Client: A tyrosine sits on an exposed strand of this target, a PqqD family protein from Alphaproteobacteria. How does my 88-residue minibinder meet it?

Target: MIFPPETVFTRSPDPLTTEIDGDVVMMDLASSAYFNLDSIGAAIWARLETPTRFEDLCGELHARYDAPLDIIRRDVAALLADMLTHGLVRKEAT

Starting binder: SRLGPPLKRYELKIRDGRVYVIEYDSATGKRGEEVPAKGNPKVIRMLEKFLDALESGKDPDQVARFEANPELLEALEKMLRRNLALIR

The predicted pose of the binder on its target:
């Protein structure tokens, strides 16, 4: 549901990705699955180019967007969980 | 709570020599209906060959050729934009 604050995420190198009008579109070639991230999801994807702690990601989004931190944590955790399930991001061993 | 941006998931399938797009419901994960892909016929034929090879397990080089072909990547981007618009 929620990750420990110190959990580090980064992009998986496996999907083919491109940007379309501020969205990120990703393809998993092994399964022929496609994924789309809109503006906030695209911002998260951009940040994960570098390994990033869950708490830092949420704090940075909280500074940028007018939404309560607890809502941001819940929504970001749900998105990251989905991306983990589909091999789009990785948790780093630390 | 305010919904954040969900991961939108689609699948491409080949059936009877045609490419179809399937949208998954972001909230429930349920698989939607197959909708025929629309776009440039040359691009559709290239995707048909690629998807057929991938599902048949014939040649890993087909996957590598798809990745190494910038023309196919650009065409895939345009097809995805078009199919995102079709799902309204």

Consultant: That is target Y34. Binder strand 1 pairs with its strand through backbone hydrogen bonds: K8 to target N36, Y10 to target Y34, and L12 to target S32. The binder's helices cover a neighboring hydrophobic patch, including target L16, I20, V25, M27 and L29. All structures and effects on binding here are computed from a model's assessment of the interface, and none is measured. Residues belong to the binder unless I mark them as the target's.

Client: The first trial is P6E, at a loop proline that grazes target N36. What happens?

Consultant: It is computed to be favorable and is carried forward. E6 forms backbone hydrogen bonds with target D38, despite their like charges. Nearby, L3 reaches target Y65, and P5 meets target I44 and L79. Proline lacks a backbone NH, so supplying one probably helps the loop pair with the target.

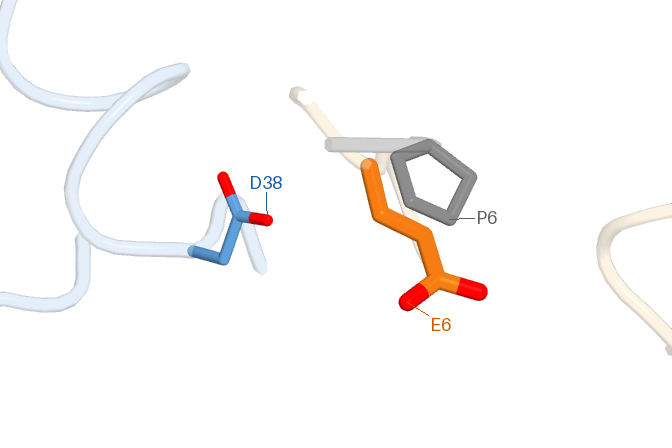
P6E beside target D38, with the old side chain gray, the new one orange and target residues blue. Here and below, any dashes link polar atoms that lie close in one sampled model; some don't hold up in repeat predictions, and the text doesn't count them.

Client: What about A27R, in a loop with no lasting target contact?

Consultant: The mutation is computed to be neutral and is left out. The arginine finds no partner either, and the contacts gained and lost elsewhere apparently balance.

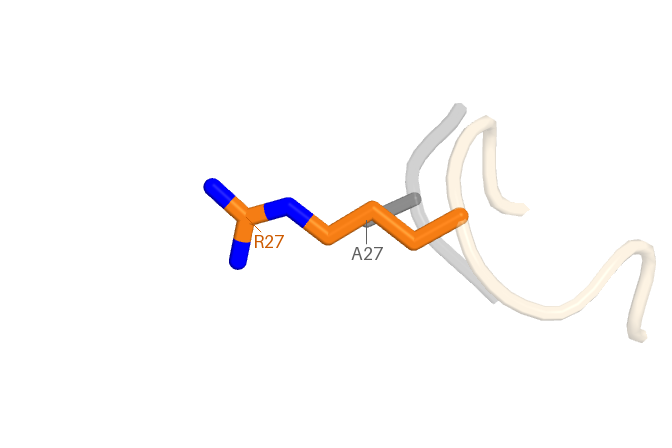
A27R, with no target residue near enough to draw.

Client: K42 in helix 1 also sits off the interface. How does K42L fare?

Consultant: Essentially no change is computed, so K42 stays. Leucine does not engage the target, which may explain the indifference, although L76 loses touch with target M27.

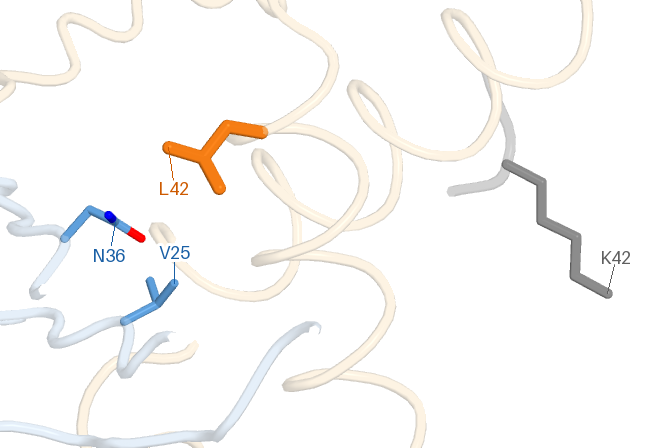
K42L with target V25 and N36, the old binder overlaid on the new pose.

Client: L54F enlarges a helix 1 residue that brushes target L29 and S32. What follows?

Consultant: This is also computed to be neutral and is not kept. The ring rests against target L29, but helix 3 gives up contacts with target T18, I20 and Y34, plausibly cancelling the gain.

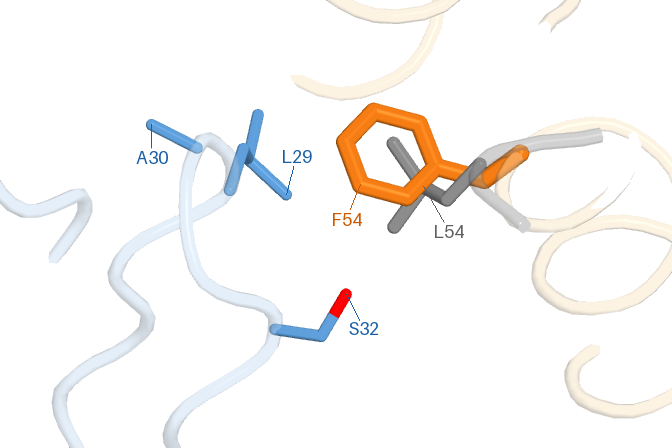
L54F with target L29, A30 and S32, the old binder overlaid on the new pose.

Client: F50 in helix 1 lies against target M27 and L29. What does F50D do?

Consultant: It is computed to be unfavorable, and F50 remains. Aspartate holds no contact, and the bond from L12 to target S32 disappears. A short, charged side chain is probably a poor match for this greasy surface.

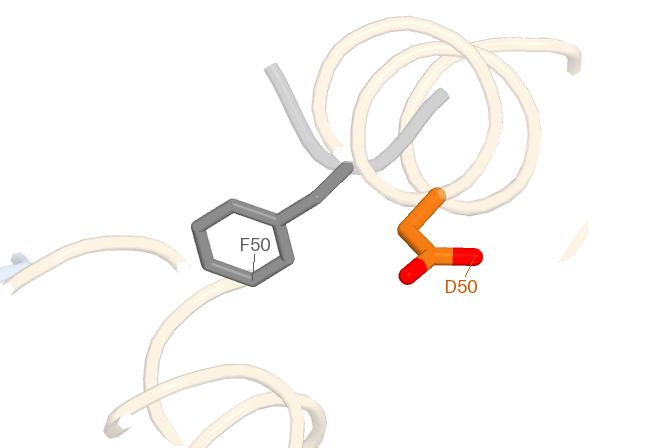
F50D, the old binder overlaid on the new pose, with no target residue within drawing range.

Client: Next come P5R and E67Y. P5 touches target I40, I44 and L79, while E67 in helix 2 touches target L16 and L29.

Consultant: The pair is computed to be unfavorable and is dropped. R5 only skims target L79, Y67 is disengaged, and the loop loses hydrogen bonds to target D38 and D75. Removing a compact proline from a hydrophobic spot may unsettle the loop, but either mutation could be responsible.

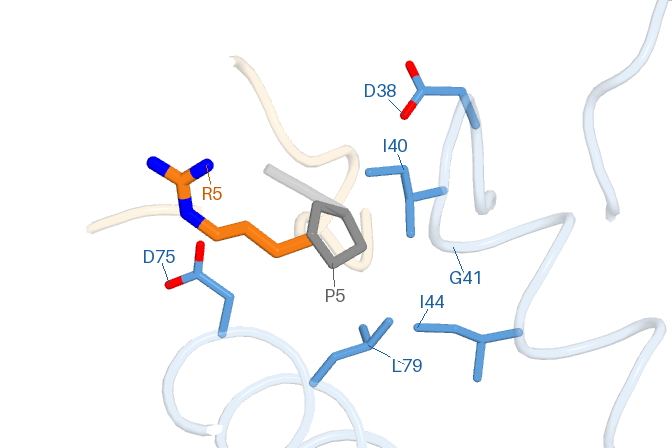
P5R among target D38, I40, G41, I44, D75 and L79.

Client: And F50L with M79E? F50 contacts target M27 and L29, and M79 in helix 3 has no regular partner.

Consultant: Together they are computed to be strongly favorable, and both join P6E in the best design so far. L50 keeps target L29, while E79 hydrogen-bonds to target N36 despite lying near the negative target D23. V21, Q62 and L72 gain contacts with target Y34, L29 and L16, respectively. Adding a polar bond while keeping position 50 hydrophobic may explain it, though this trial cannot divide the credit.

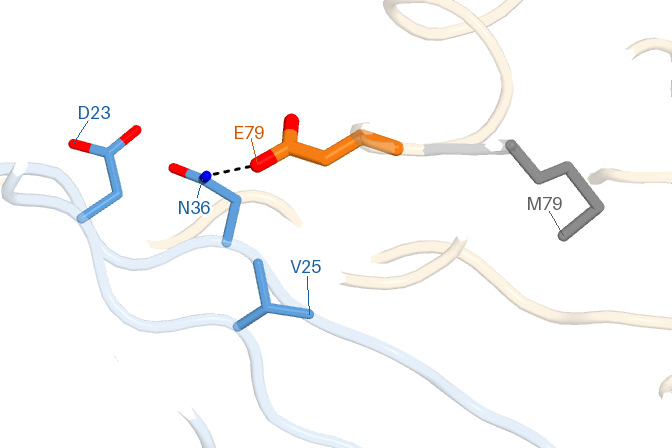
M79E with target D23, V25 and N36, the old binder overlaid on the new pose.

Client: L72I and L76M both alter helix 3. L72 covers target L16, T18, V25, M26 and M27, and L76 covers target V25, M27 and Y34.

Consultant: That combination is computed to be strongly unfavorable, so both leucines stay. M76 retains only target M27, which I72 hardly reaches, and L50 and Q62 let go of target L29. Both replacements are hydrophobic, which suggests that shape matters at one or both positions.

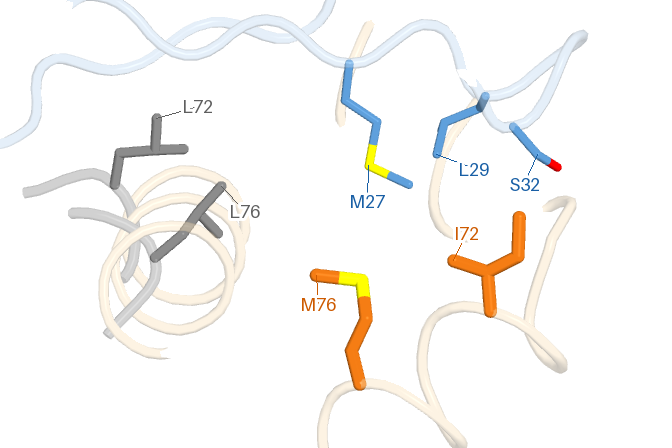
L72I and L76M with target M27, L29 and S32, the old binder overlaid on the new pose.

Client: What if K42L accompanies E79M? K42 has no partner, and E79 bonds to target N36.

Consultant: The computed effect is strongly unfavorable, and neither is kept. Neither new side chain engages the target. The binder repositions, losing the L12 bond to target S32 and the V21 contact with target Y34. Since K42L alone is neutral in the earlier design, losing the glutamate is the likelier cause.

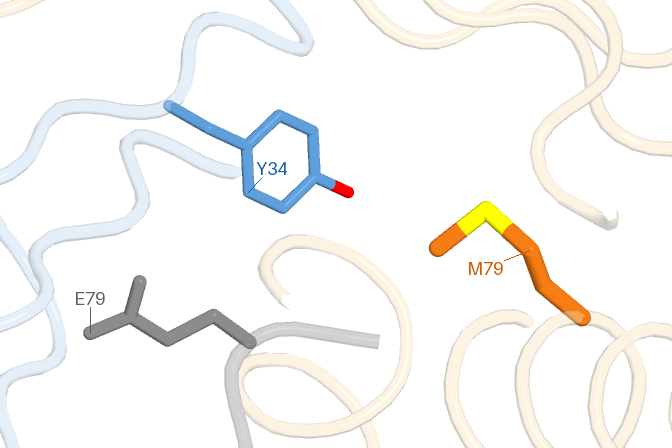
E79M with target Y34, the old binder overlaid on the new pose.

Client: How about E11D with L80A? E11 in strand 1 lightly contacts target S31, S32 and A33, and L80 in helix 3 leans on target Y34.

Consultant: These are computed to be strongly unfavorable and are discarded. The binder cannot be placed reliably, so there are no new contacts to read. Alanine may leave target Y34 poorly covered, but this trial does not separate the mutations.

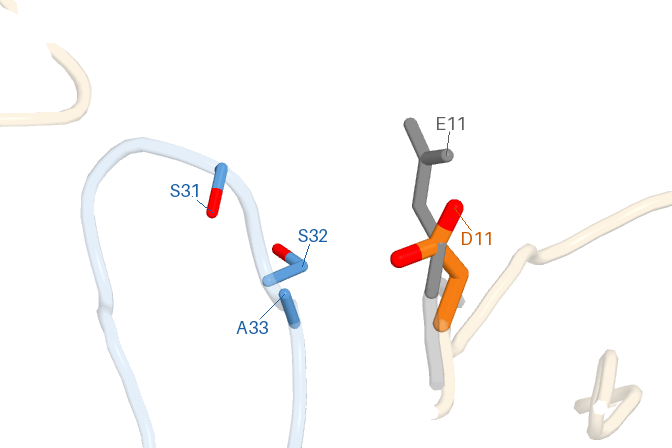
E11D beside target S31, S32 and A33.

Client: A75 in helix 3 sits against target I20 and V25. What comes of A75V?

Consultant: Small as it is, the mutation is computed to be strongly unfavorable, and alanine stays. The binder moves, V75 has no stable contact, and L72 leaves target L16 and M27. The branched side chain probably does not fit where the helix approaches so closely.

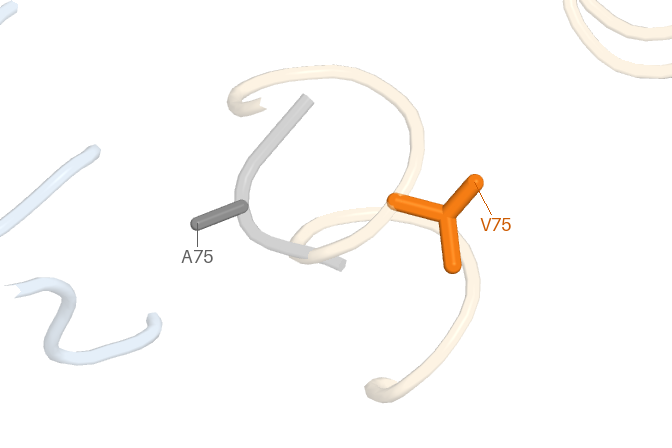
A75V, the old binder overlaid on the new pose, with no target residue near enough to show.

Client: G4 in the loop makes a backbone hydrogen bond to target D75. And G4N?

Consultant: It is computed to be neutral, so G4 is retained. Asparagine makes the same bond, presumably because a backbone interaction asks little of the side chain.

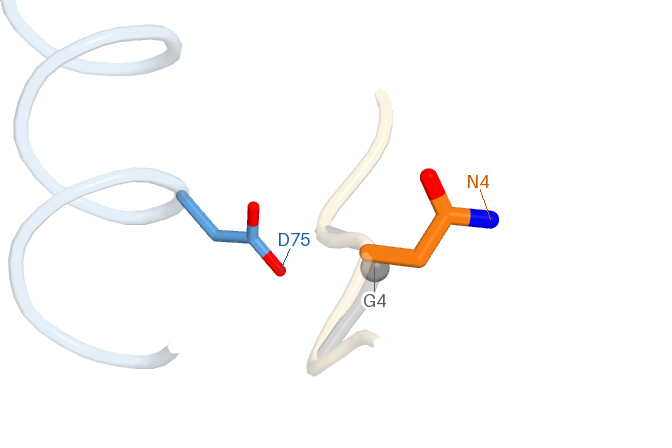
G4N beside target D75.

Client: Now P5V with L54M. P5 nestles against target I40, I44, D75 and L79, while L54 grazes target L29 and S32.

Consultant: This pair is computed to be unfavorable and is set aside. M54 reaches target L29, but V5 misses target I44, and the loop loses backbone bonds to target D38 and D75. Both trials replacing P5 disturb the loop, suggesting that its rigid ring organizes it, though neither changes P5 alone.

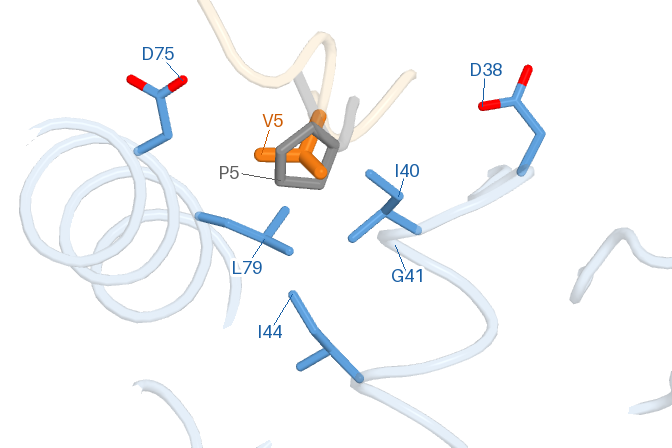
P5V among target D38, I40, G41, I44, D75 and L79.

Client: V63 in helix 2 currently has no consistent target contact. What does V63H bring?

Consultant: The mutation is computed to be favorable and enters the best design so far. Histidine makes no lasting contact either, yet the binder settles differently. R45 forms a salt bridge with target D21, and M46 meets target V25 and Y34. Meanwhile L12 loses its bond to target S32, V21 leaves target Y34, and L50 leaves target L29. The contacts do not explain why histidine prompts this move.

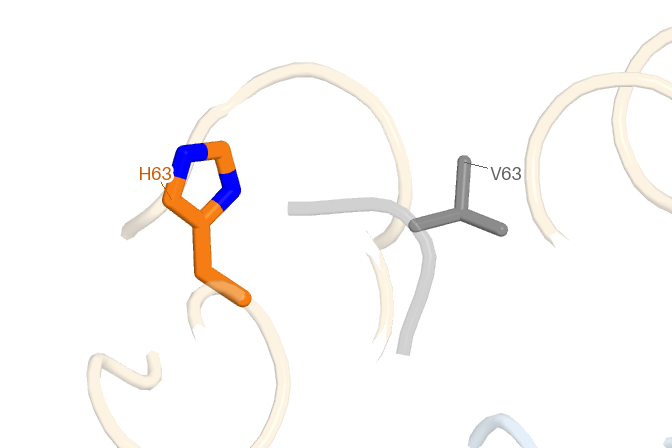
V63H, the old binder overlaid on the new pose, with no target residue within drawing range.

Client: What of E6H with Y10M? E6 bonds through its backbone to target D38, and Y10 both pairs with and rests against target Y34.

Consultant: They are computed to be unfavorable, and neither is adopted. Both positions keep their backbone pairing, and H6 adds contact with target I40. However, P5 loses target I40, L3 loses target Y65, and G4 loses its bond to target D75. Histidine may crowd the loop, or the missing aromatic ring at position 10 may matter.

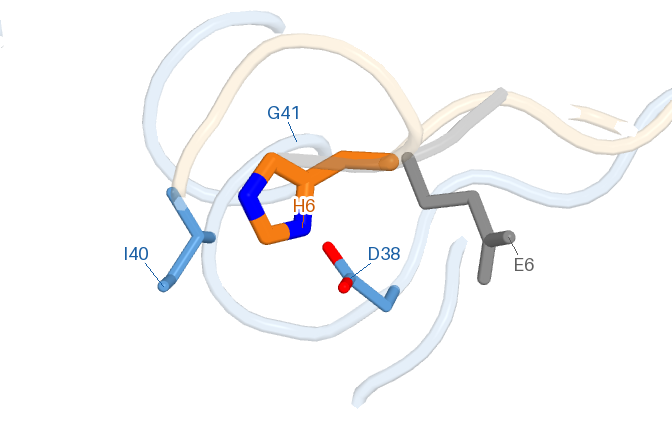
E6H with target D38, I40 and G41.

Client: L54 now lies against target L16. How does L54Q do?

Consultant: Here the computed result is strongly unfavorable, so leucine stays. Glutamine still touches target L16, but L47, L50 and E79 lose target Y34, V25 and M27, respectively. A polar amide may seat helix 1 poorly on this patch, whereas hydrophobic phenylalanine is tolerated in the earlier arrangement.

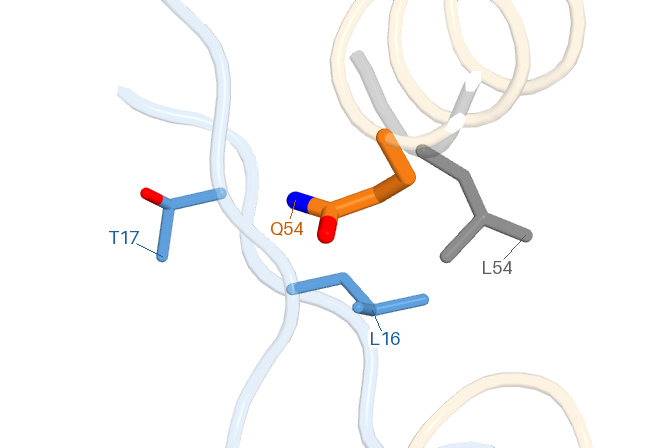
L54Q beside target L16 and T17.

Client: M46W and L50Y come together in helix 1. Both old residues touch target V25 and Y34, and L50 also meets target L16, T18 and M27.

Consultant: The double mutation is computed to be strongly unfavorable and is rejected. Neither ring holds onto the target, the binder is displaced, and the R45 salt bridge to target D21 breaks. N40 picks up contacts instead. One or both rings are probably too bulky for this arrangement.

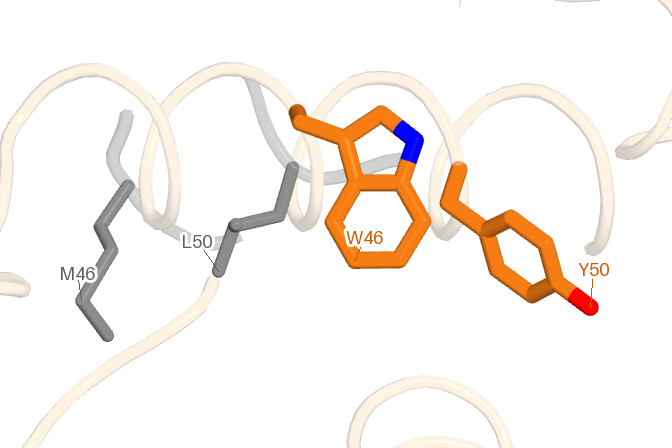
L50Y and M46W, the old binder overlaid on the new pose, with no target residue near enough to draw.

Client: And R45H, at the residue making that salt bridge to target D21?

Consultant: It is computed to be neutral, and R45 stays. Histidine lies against target I20 instead, so either the bridge contributes little or the new contact compensates.

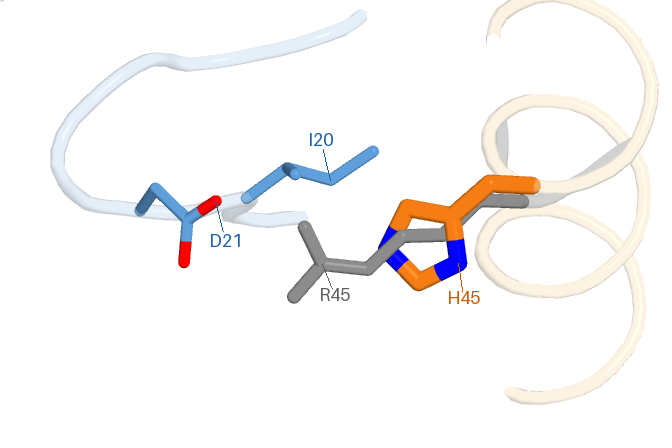
R45H with target I20 and D21.

Client: What about E11D alone, where E11 just brushes target S32?

Consultant: Little change is computed, and it is not taken up. D11 lightly touches target S32 and A33, while Q62 loses target L16 and T17. This points to L80A as the likelier problem in the earlier pairing, although the binder sits differently now.

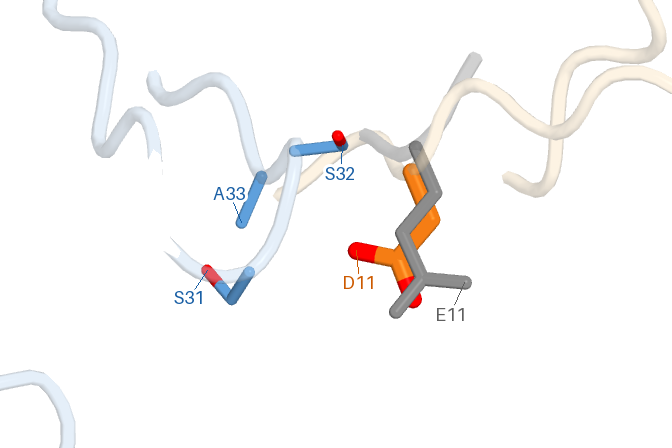
E11D alone, beside target S31, S32 and A33.

Client: Which design comes out best overall?

Consultant: The one carrying P6E, F50L, V63H and M79E. It is computed to be strongly favorable relative to the start, with a confidently predicted interface.

Final binder: SRLGPELKRYELKIRDGRVYVIEYDSATGKRGEEVPAKGNPKVIRMLEKLLDALESGKDPDQHARFEANPELLEALEKELRRNLALIR

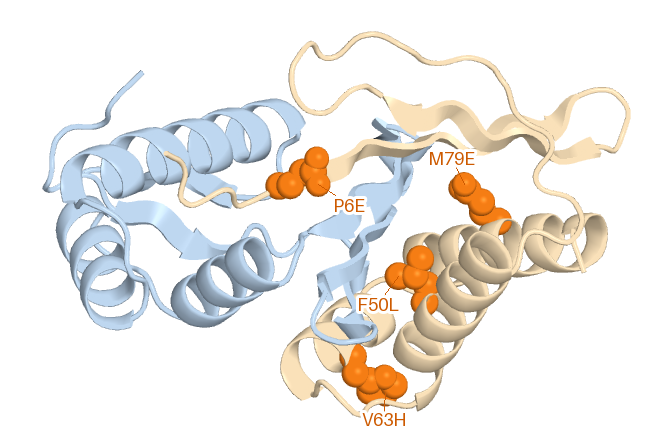
The final complex, with the target pale blue, the binder pale orange and side chains that differ from the start as orange spheres.

Client: So what does this target want from a binder?

Consultant: The predictions favor backbone pairing from binder positions 6, 8 and 10 to target D38, N36 and Y34, with a free NH at position 6. They favor proline at 5, against target I40, I44 and L79. L7, never varied, fills a hydrophobic site lined by target F35, L37, M83 and L88.

Across the patch from target L16 to Y34, they favor medium-sized hydrophobic side chains: M46, L47, L50 and L54, with L72, L76 and L80 around target M27 and L29. Glutamate appears to suit position 79, finally hydrogen-bonding to target Y34, while H63 seems to help indirectly.

They disfavor aspartate at 50, glutamine at 54 and valine at 75. With less certainty about the individual mutations, they also disfavor large rings at 46 and 50 in the final arrangement, and reshaping or shortening the helix 3 leucines at the interface.